# Nanobody variants against a Prochlorococcus acyltransferase

Target, 1-acyl-sn-glycerol-3-phosphate acyltransferase: MKHDIFQKLIYQLVSKLFVLPIYKFVFKGQLIGRENIPQKDSFIMVSNHGSLFDPPLLGHALGRNISFMAKAELFKIPFLGFVIKACGAYPVKRGIADKNTIRTACNKLSNNNCIGIFIDGTRQKNGRVNKPKQGAALLAFKNQKLLLPVAIVNSHRLIKFKFCIPFFSKIVIKVGKPVQPPQKSSRDDLNSVTMLLQDNINNLIG

Starting nanobody (VHH): QVQLVESGGGLVQVGGSLRLSCVVSGSISDDYDIGWYRQAPGKRREMVADIMVGFPIDYAGSVKGRFTISRDNAKKTSYLQMNNVKPEDTGVYYCRLWSRRFYWGQGTQVTVSS

Here is the predicted structure of the unmutated complex.
Amino acid sequence: MKHDIFQKLIYQLVSKLFVLPIYKFVFKGQLIGRENIPQKDSFIMVSNHGSLFDPPLLGHALGRNISFMAKAELFKIPFLGFVIKACGAYPVKRGIADKNTIRTACNKLSNNNCIGIFIDGTRQKNGRVNKPKQGAALLAFKNQKLLLPVAIVNSHRLIKFKFCIPFFSKIVIKVGKPVQPPQKSSRDDLNSVTMLLQDNINNLIG
Amino acid sequence: QVQLVESGGGLVQVGGSLRLSCVVSGSISDDYDIGWYRQAPGKRREMVADIMVGFPIDYAGSVKGRFTISRDNAKKTSYLQMNNVKPEDTGVYYCRLWSRRFYWGQGTQVTVSS
Repeated sequence: MKHDIFQKLIYQLVSKLFVLPIYKFVFKGQLIGRENIPQKDSFIMVSNHGSLFDPPLLGHALGRNISFMAKAELFKIPFLGFVIKACGAYPVKRGIADKNTIRTACNKLSNNNCIGIFIDGTRQKNGRVNKPKQGAALLAFKNQKLLLPVAIVNSHRLIKFKFCIPFFSKIVIKVGKPVQPPQKSSRDDLNSVTMLLQDNINNLIG
Repeated sequence: QVQLVESGGGLVQVGGSLRLSCVVSGSISDDYDIGWYRQAPGKRREMVADIMVGFPIDYAGSVKGRFTISRDNAKKTSYLQMNNVKPEDTGVYYCRLWSRRFYWGQGTQVTVSS
């Protein structure tokens, strides 16, 4: 209870003072599909992954409190570890394949906190969804929460050079229509939803 | 409302066996996760055994090989078979269910005597 309120306050502070100004003014950010974002219940945001900046941009640009997994070793860095923990990040060793990671995500969803998942598990050089994993579908099944497909465009090539001067790419975030959770946890049921998410996200990318 | 009622606790001799039951009542889907936890006096509650859908059954190292967790979905009941019990197994045993949220039972006392 107190922990959630503290995290929410820190999350809003980071969002308003740092992430949103950078998104809007440095990356000239644009959000398409805001009407598709659920307003009351928590959901599982599912996205492609192209850059180290994806978690803060996705987590704050949608206007909802979205928590992402972070590598356990990042929490050992004194200042960084404190800040990311206060913003709702949680440590993982192997991502969603770990039982403890699943339990942590379930707790956050039950407390009406949104979870963000990169469906490939890793950054992809072309910015598309290439090797989707079933972790998001499994979490949606266990929590019976909507899956929100989101594409972050151009994050894989954030910095460009022209005339030896670096400048930042424009970042577009596109939100698709929510996808219903699977009703069973069989490999085929999870895979069907996972493929649907891949198609939706890649279609948003274009 | 979902409710969990543990039963089967009591006094058991060292080396003996005991079977705990956790009956789940209320409207709930069959795909729930369920586990057993225990708390000795003055100690923190610890996981004993856990069934999570999609994962192997998990046991605490101190009970692996001696305890067996199972479930009967038709009866909405989870069982903890405790074999070859030891004095350190003494404590209050709780079941915990997860189905979109967590639920706890009230606990059942297990006392291991020599």

Numbering runs sequentially along each chain, without an antibody scheme. The target site is mostly helical, with basic Lys99, Arg103 and Lys142 alongside nonpolar Ile102, Cys106, Leu138 and Phe141. All three binder CDR loops touch it.

Structures and binding effects alike are computed rather than measured, and may be mistaken. Each variant is built on and compared with the baseline, the best design so far.

## 1. D58H

D58H is predicted to be a weaker binder than the baseline. Asp58 in CDR2 only grazes target Lys99, and the histidine variant cannot be placed reliably. Losing a negative charge near lysine may matter even without close contact.

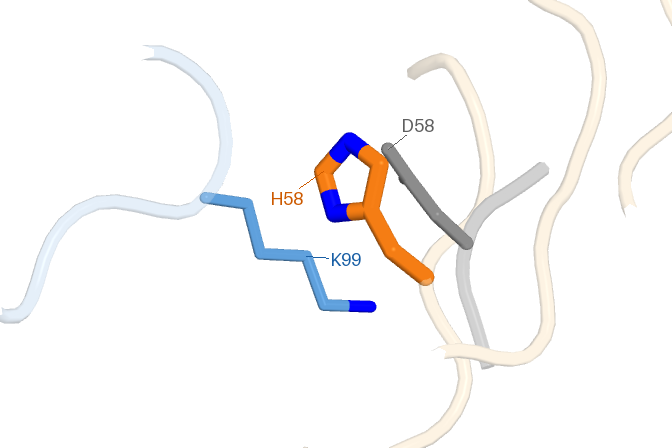
D58H near target Lys99, with the old side chain gray, the new one orange and the target blue. Throughout, dashed lines are the polar contacts of just the one model drawn; only those that persist from model to model count as bonds in the text.

## 2. D50W and R100N

With D50W and R100N, binding is expected to decrease. In the baseline, binder Asp50 forms salt bridges with target Lys99 and Arg103, while binder Arg100 rests against target Gln144. The variant has no dependable pose, and either replacement could be responsible.

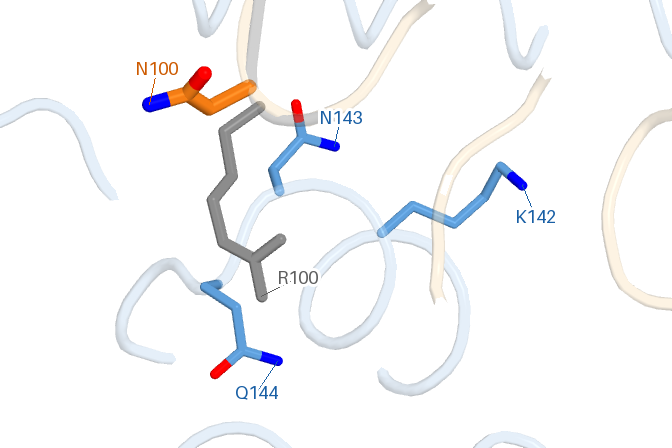
R100N laid onto the baseline pose, near target Lys142, Asn143 and Gln144.

## 3. F55P

The predicted binding verdict for F55P: worsened. Phe55 in CDR2 lies against target Ala97, Lys99, Ile102 and Leu138; with proline, the binding geometry is uncertain. Proline offers less nonpolar surface and may also distort the loop.

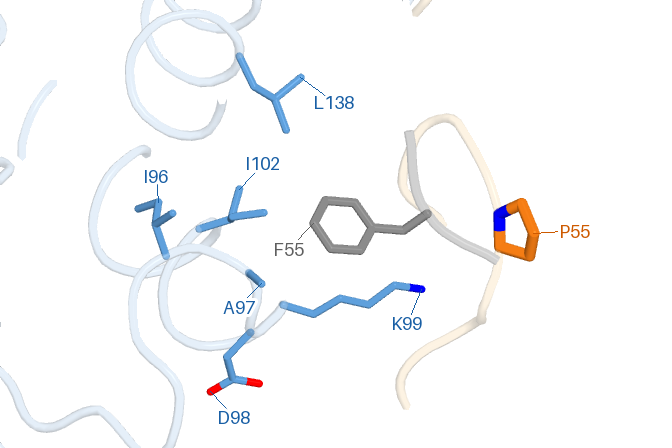
F55P beside target Ala97, Lys99, Ile102 and Leu138.

## 4. D33N

For D33N, the computed call is worse. Asp33 in CDR1 makes a salt bridge with target Lys142, and no clear pose emerges with asparagine. The amide is similar in size but neutral, suggesting that the charge matters.

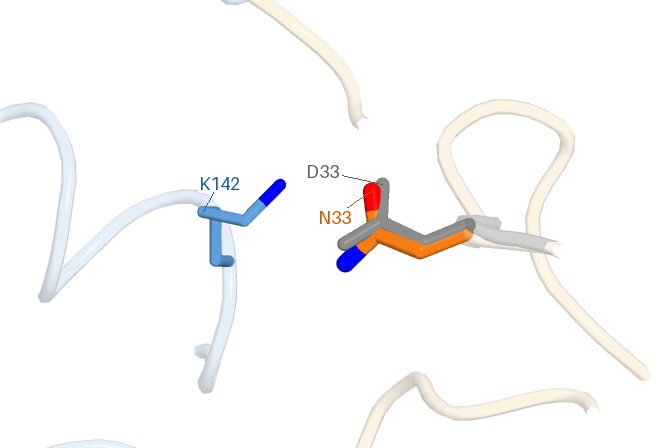
D33N laid onto the baseline pose, near target Lys142.

## 5. P56F

Introducing P56F is predicted to lower binding. The backbone of Pro56 in CDR2 hydrogen-bonds to target Lys99, whereas the variant's contacts are unresolved. Proline's rigid ring may hold the loop in a shape suited to that bond.

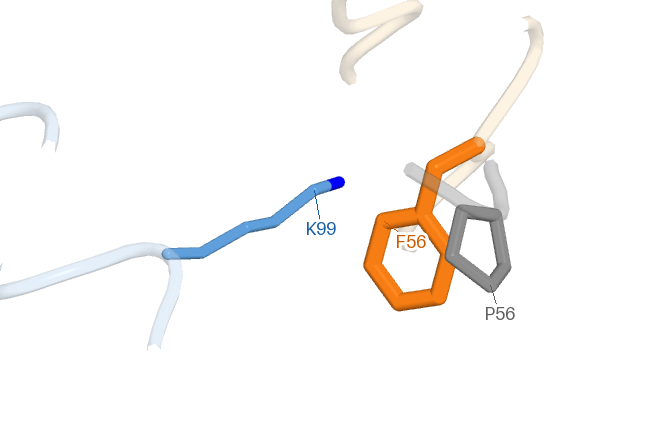
P56F laid onto the baseline pose, near target Lys99.

## 6. D31T and D50S

With D31T and D50S in place, modelled engagement is worse than the baseline's. Binder Asp31 touches target Phe141, and binder Asp50 pairs with target Lys99 and Arg103. The variant lacks a reliable pose. Serine cannot keep those salt bridges, a plausible cost, though the replacements are not separated here.

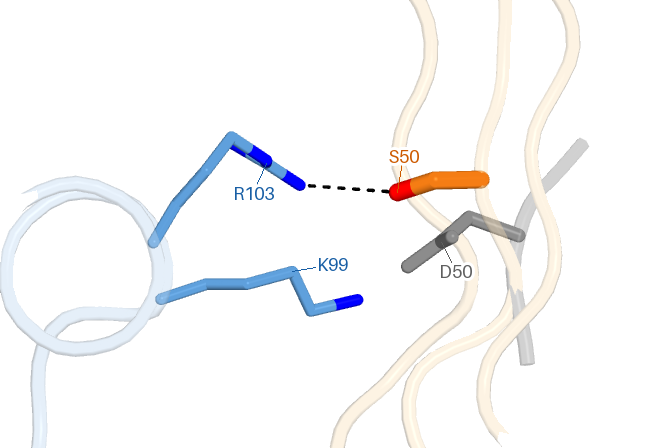
D50S beside target Lys99 and Arg103.

## 7. P56L

P56L is a weaker predicted binder than the baseline. Its placement is too uncertain to show whether the backbone bond to target Lys99 survives. Aromatic and aliphatic replacements both lose, consistent with a need for proline's constraint or compactness.

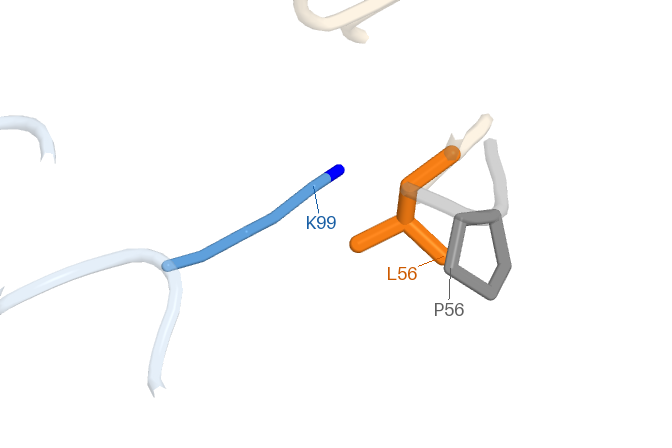
P56L laid onto the baseline pose, near target Lys99.

## 8. S29L

With S29L, binding is expected to increase, and this variant becomes the baseline. Ser29 in CDR1 has no persistent target contact, while leucine reaches target Lys142 and Gln144. These polar residues have methylene groups that a longer, nonpolar side chain can cover, which probably explains the gain. Elsewhere, binder Phe55 trades contact with target Leu138 for Asp98.

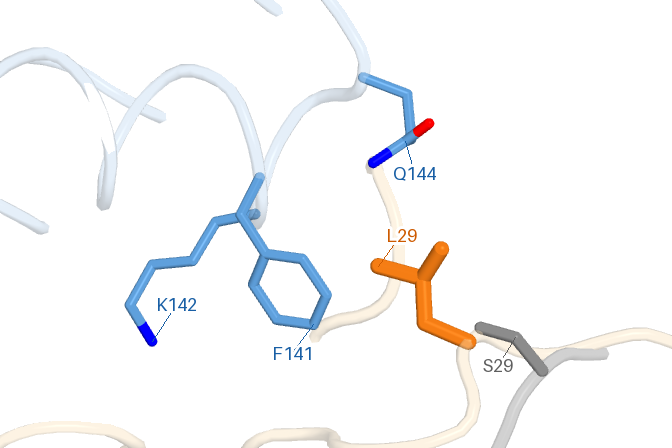
S29L beside target Phe141, Lys142 and Gln144.

## 9. D30S and R96K

The predicted verdict for D30S with R96K: improved, so both carry forward. In CDR1, Asp30 has no stable partner, whereas Ser30 hydrogen-bonds to the backbone of target Gln183. In CDR3, Arg96 sits close to the like charge of target Arg103, while Lys96, though still positive, makes no lasting target contact. The gain may reflect the new bond, reduced repulsion or both.

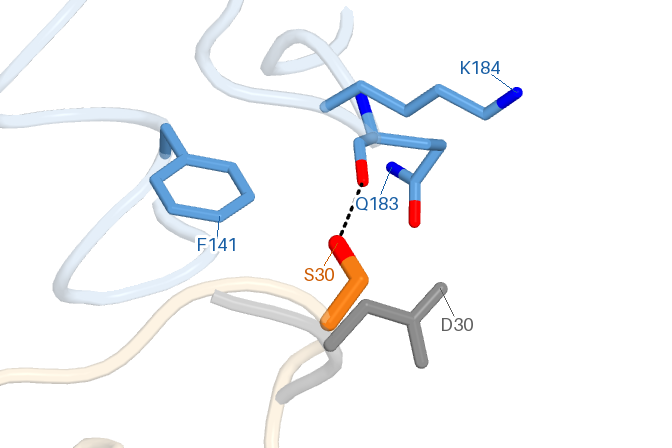
D30S beside target Phe141, Gln183 and Lys184.

## 10. D50N

For D50N, the computed call is worse. Binder Asp50's salt bridges to target Lys99 and Arg103 give way to a glancing contact with Arg103, although binder Leu29 picks up target Phe141. This lone, similarly sized replacement points to negative charge as the useful feature, in keeping with the variants containing D50W and D50S.

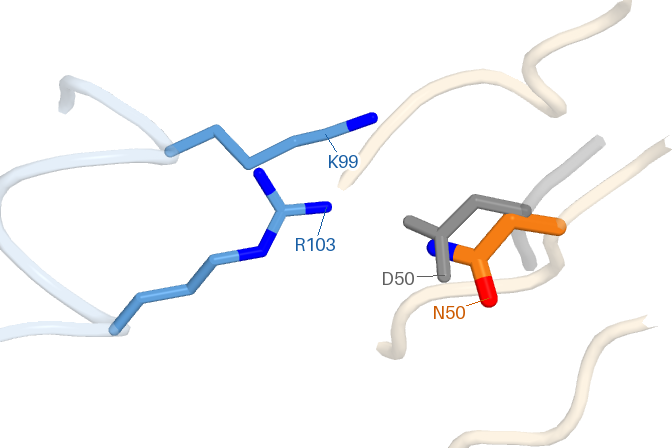
D50N beside target Lys99 and Arg103.

## 11. W98F

Introducing W98F is predicted to raise binding, and it joins the baseline. Trp98 in CDR3 contacts target Cys106 and Ser110; phenylalanine keeps Cys106 and exchanges Ser110 for Lys142 and Asn143. Binder Leu29 also gains target Phe141, and binder Phe102 gains target Cys106 and Asn107. The smaller ring may let the surrounding loops settle more closely.

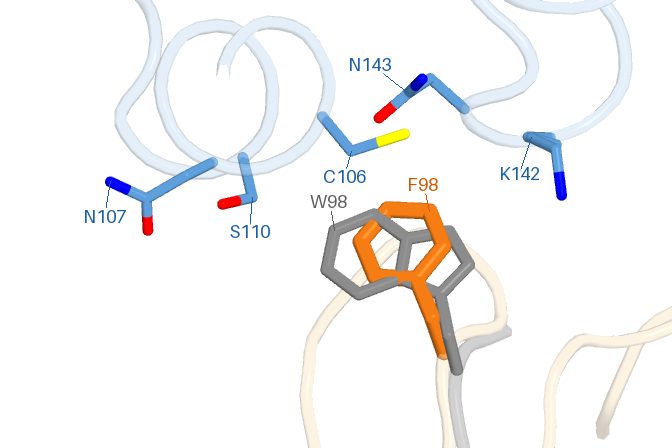
W98F beside target Cys106, Ser110, Lys142 and Asn143.

## 12. M52F

With M52F in place, modelled engagement is far worse than the baseline's. Phe52 in CDR2 retains methionine's contacts with target Lys99, Ile102 and Arg103 and adds Lys142. However, binder Phe98 loses target Cys106, Lys142 and Asn143. The rigid ring may crowd a space that flexible methionine fits, gaining a local contact at CDR3's expense.

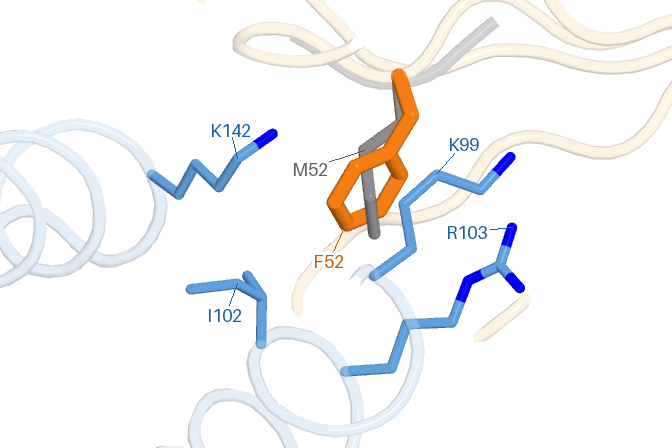
M52F beside target Lys99, Ile102, Arg103 and Lys142.

## 13. D31L and M52F

The D31L and M52F variant is predicted to be a far weaker binder, and it has no trustworthy pose. Binder Asp31 now touches target Phe141 and Ser185 and hydrogen-bonds to the latter, which a leucine side chain cannot do. Because M52F alone brings a large predicted loss, the effect of D31L is unknown.

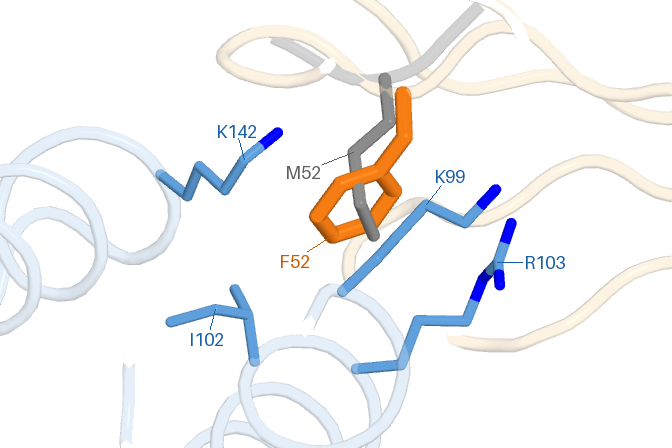
M52F in the paired variant, with target Lys99, Ile102, Arg103 and Lys142.

## 14. D50S and V53I

With D50S and V53I, binding is expected to fall sharply. Val53 in CDR2 only skims target Leu138, Lys142 and Ser185, and the variant's contacts cannot be assigned. Losing binder Asp50's salt bridges probably contributes, but isoleucine's extra bulk may too.

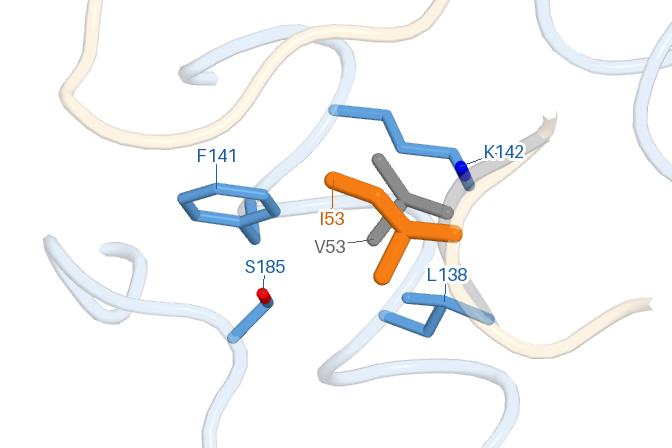
V53I beside target Leu138, Phe141, Lys142 and Ser185.

## 15. F102D

The predicted verdict for F102D: worsened. Phe102 in CDR3 lies against target Cys106 and Asn107, while aspartate instead forms a salt bridge with target Arg103. Meanwhile, binder Asp50 loses its bridge to that arginine, binder Met52 loses target Ile102, and binder Phe98 loses target Cys106. The added acid appears to compete for an occupied partner while sacrificing packing.

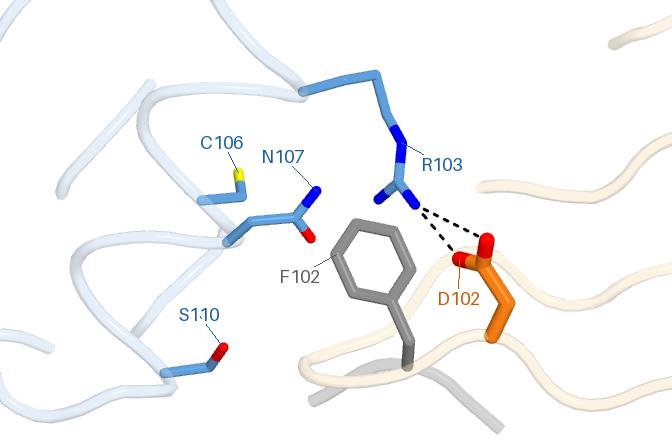
F102D beside target Arg103, Cys106, Asn107 and Ser110.

## 16. R100S

For R100S, the computed call is far worse. Arg100 in CDR3 shares a backbone-to-backbone hydrogen bond with target Lys142 and leans on target Gln144. No convincing pose emerges with serine. It could in principle keep the backbone bond, so the long side chain may matter for packing or loop shape.

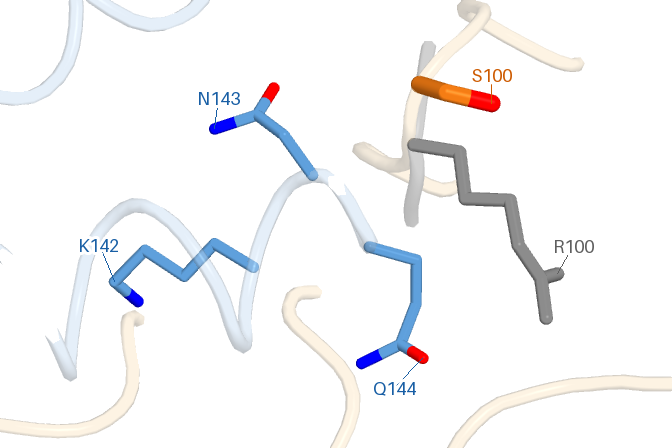
R100S beside target Lys142, Asn143 and Gln144.

## 17. V53A

Introducing V53A is predicted to lower binding. Of binder Val53's faint contacts with target Leu138, Lys142 and Ser185, alanine keeps only Lys142. Binder Asp58 also loses the salt bridge it makes with target Lys99 in this baseline. Valine may support the shape of CDR2, since its direct contacts explain little.

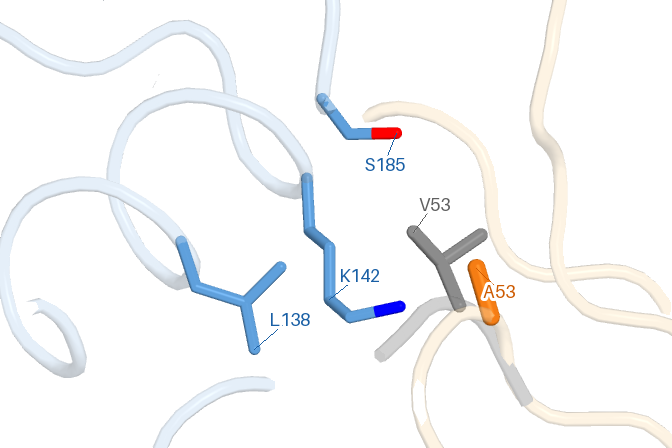
V53A beside target Leu138, Lys142 and Ser185.

## Final design

The best design is variant 11, carrying S29L, D30S, R96K and W98F: QVQLVESGGGLVQVGGSLRLSCVVSGSILSDYDIGWYRQAPGKRREMVADIMVGFPIDYAGSVKGRFTISRDNAKKTSYLQMNNVKPEDTGVYYCKLFSRRFYWGQGTQVTVSS

It is predicted to bind far better than the starting nanobody, with moderate confidence in the modelled interface.

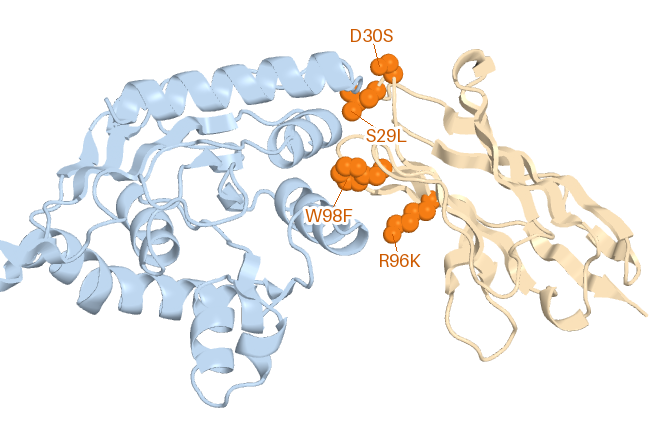
The final complex, with the target pale blue, the binder pale orange and the changed side chains as orange spheres.

## What the target wants from a binder

The predictions favor well-placed acids facing the basic site: binder Asp33 at target Lys142, binder Asp50 at target Lys99 and Arg103, and binder Asp58 at target Lys99.

Around them, they favor nonpolar side chains of fitting size. Binder Leu29 covers target Phe141, Lys142 and Gln144. The binder's flexible Met52 and aromatic Phe55 meet target Lys99 and Ile102, while its Phe98 and Phe102 gather at target Cys106.

Binder Val53, Pro56 and the long Arg100 are best retained, and Ser30 with Lys96 is favored as a pair. Binder Asp31 supplies a hydrogen bond to target Ser185, though its contribution is not isolated.

The predictions disfavor neutralizing the salt-bridging acids, placing a larger ring at binder position 98 or a phenyl ring at 52, and giving up the rings at 55 or 102. A new contact, even a salt bridge, can leave predicted binding weaker when established contacts are lost with it.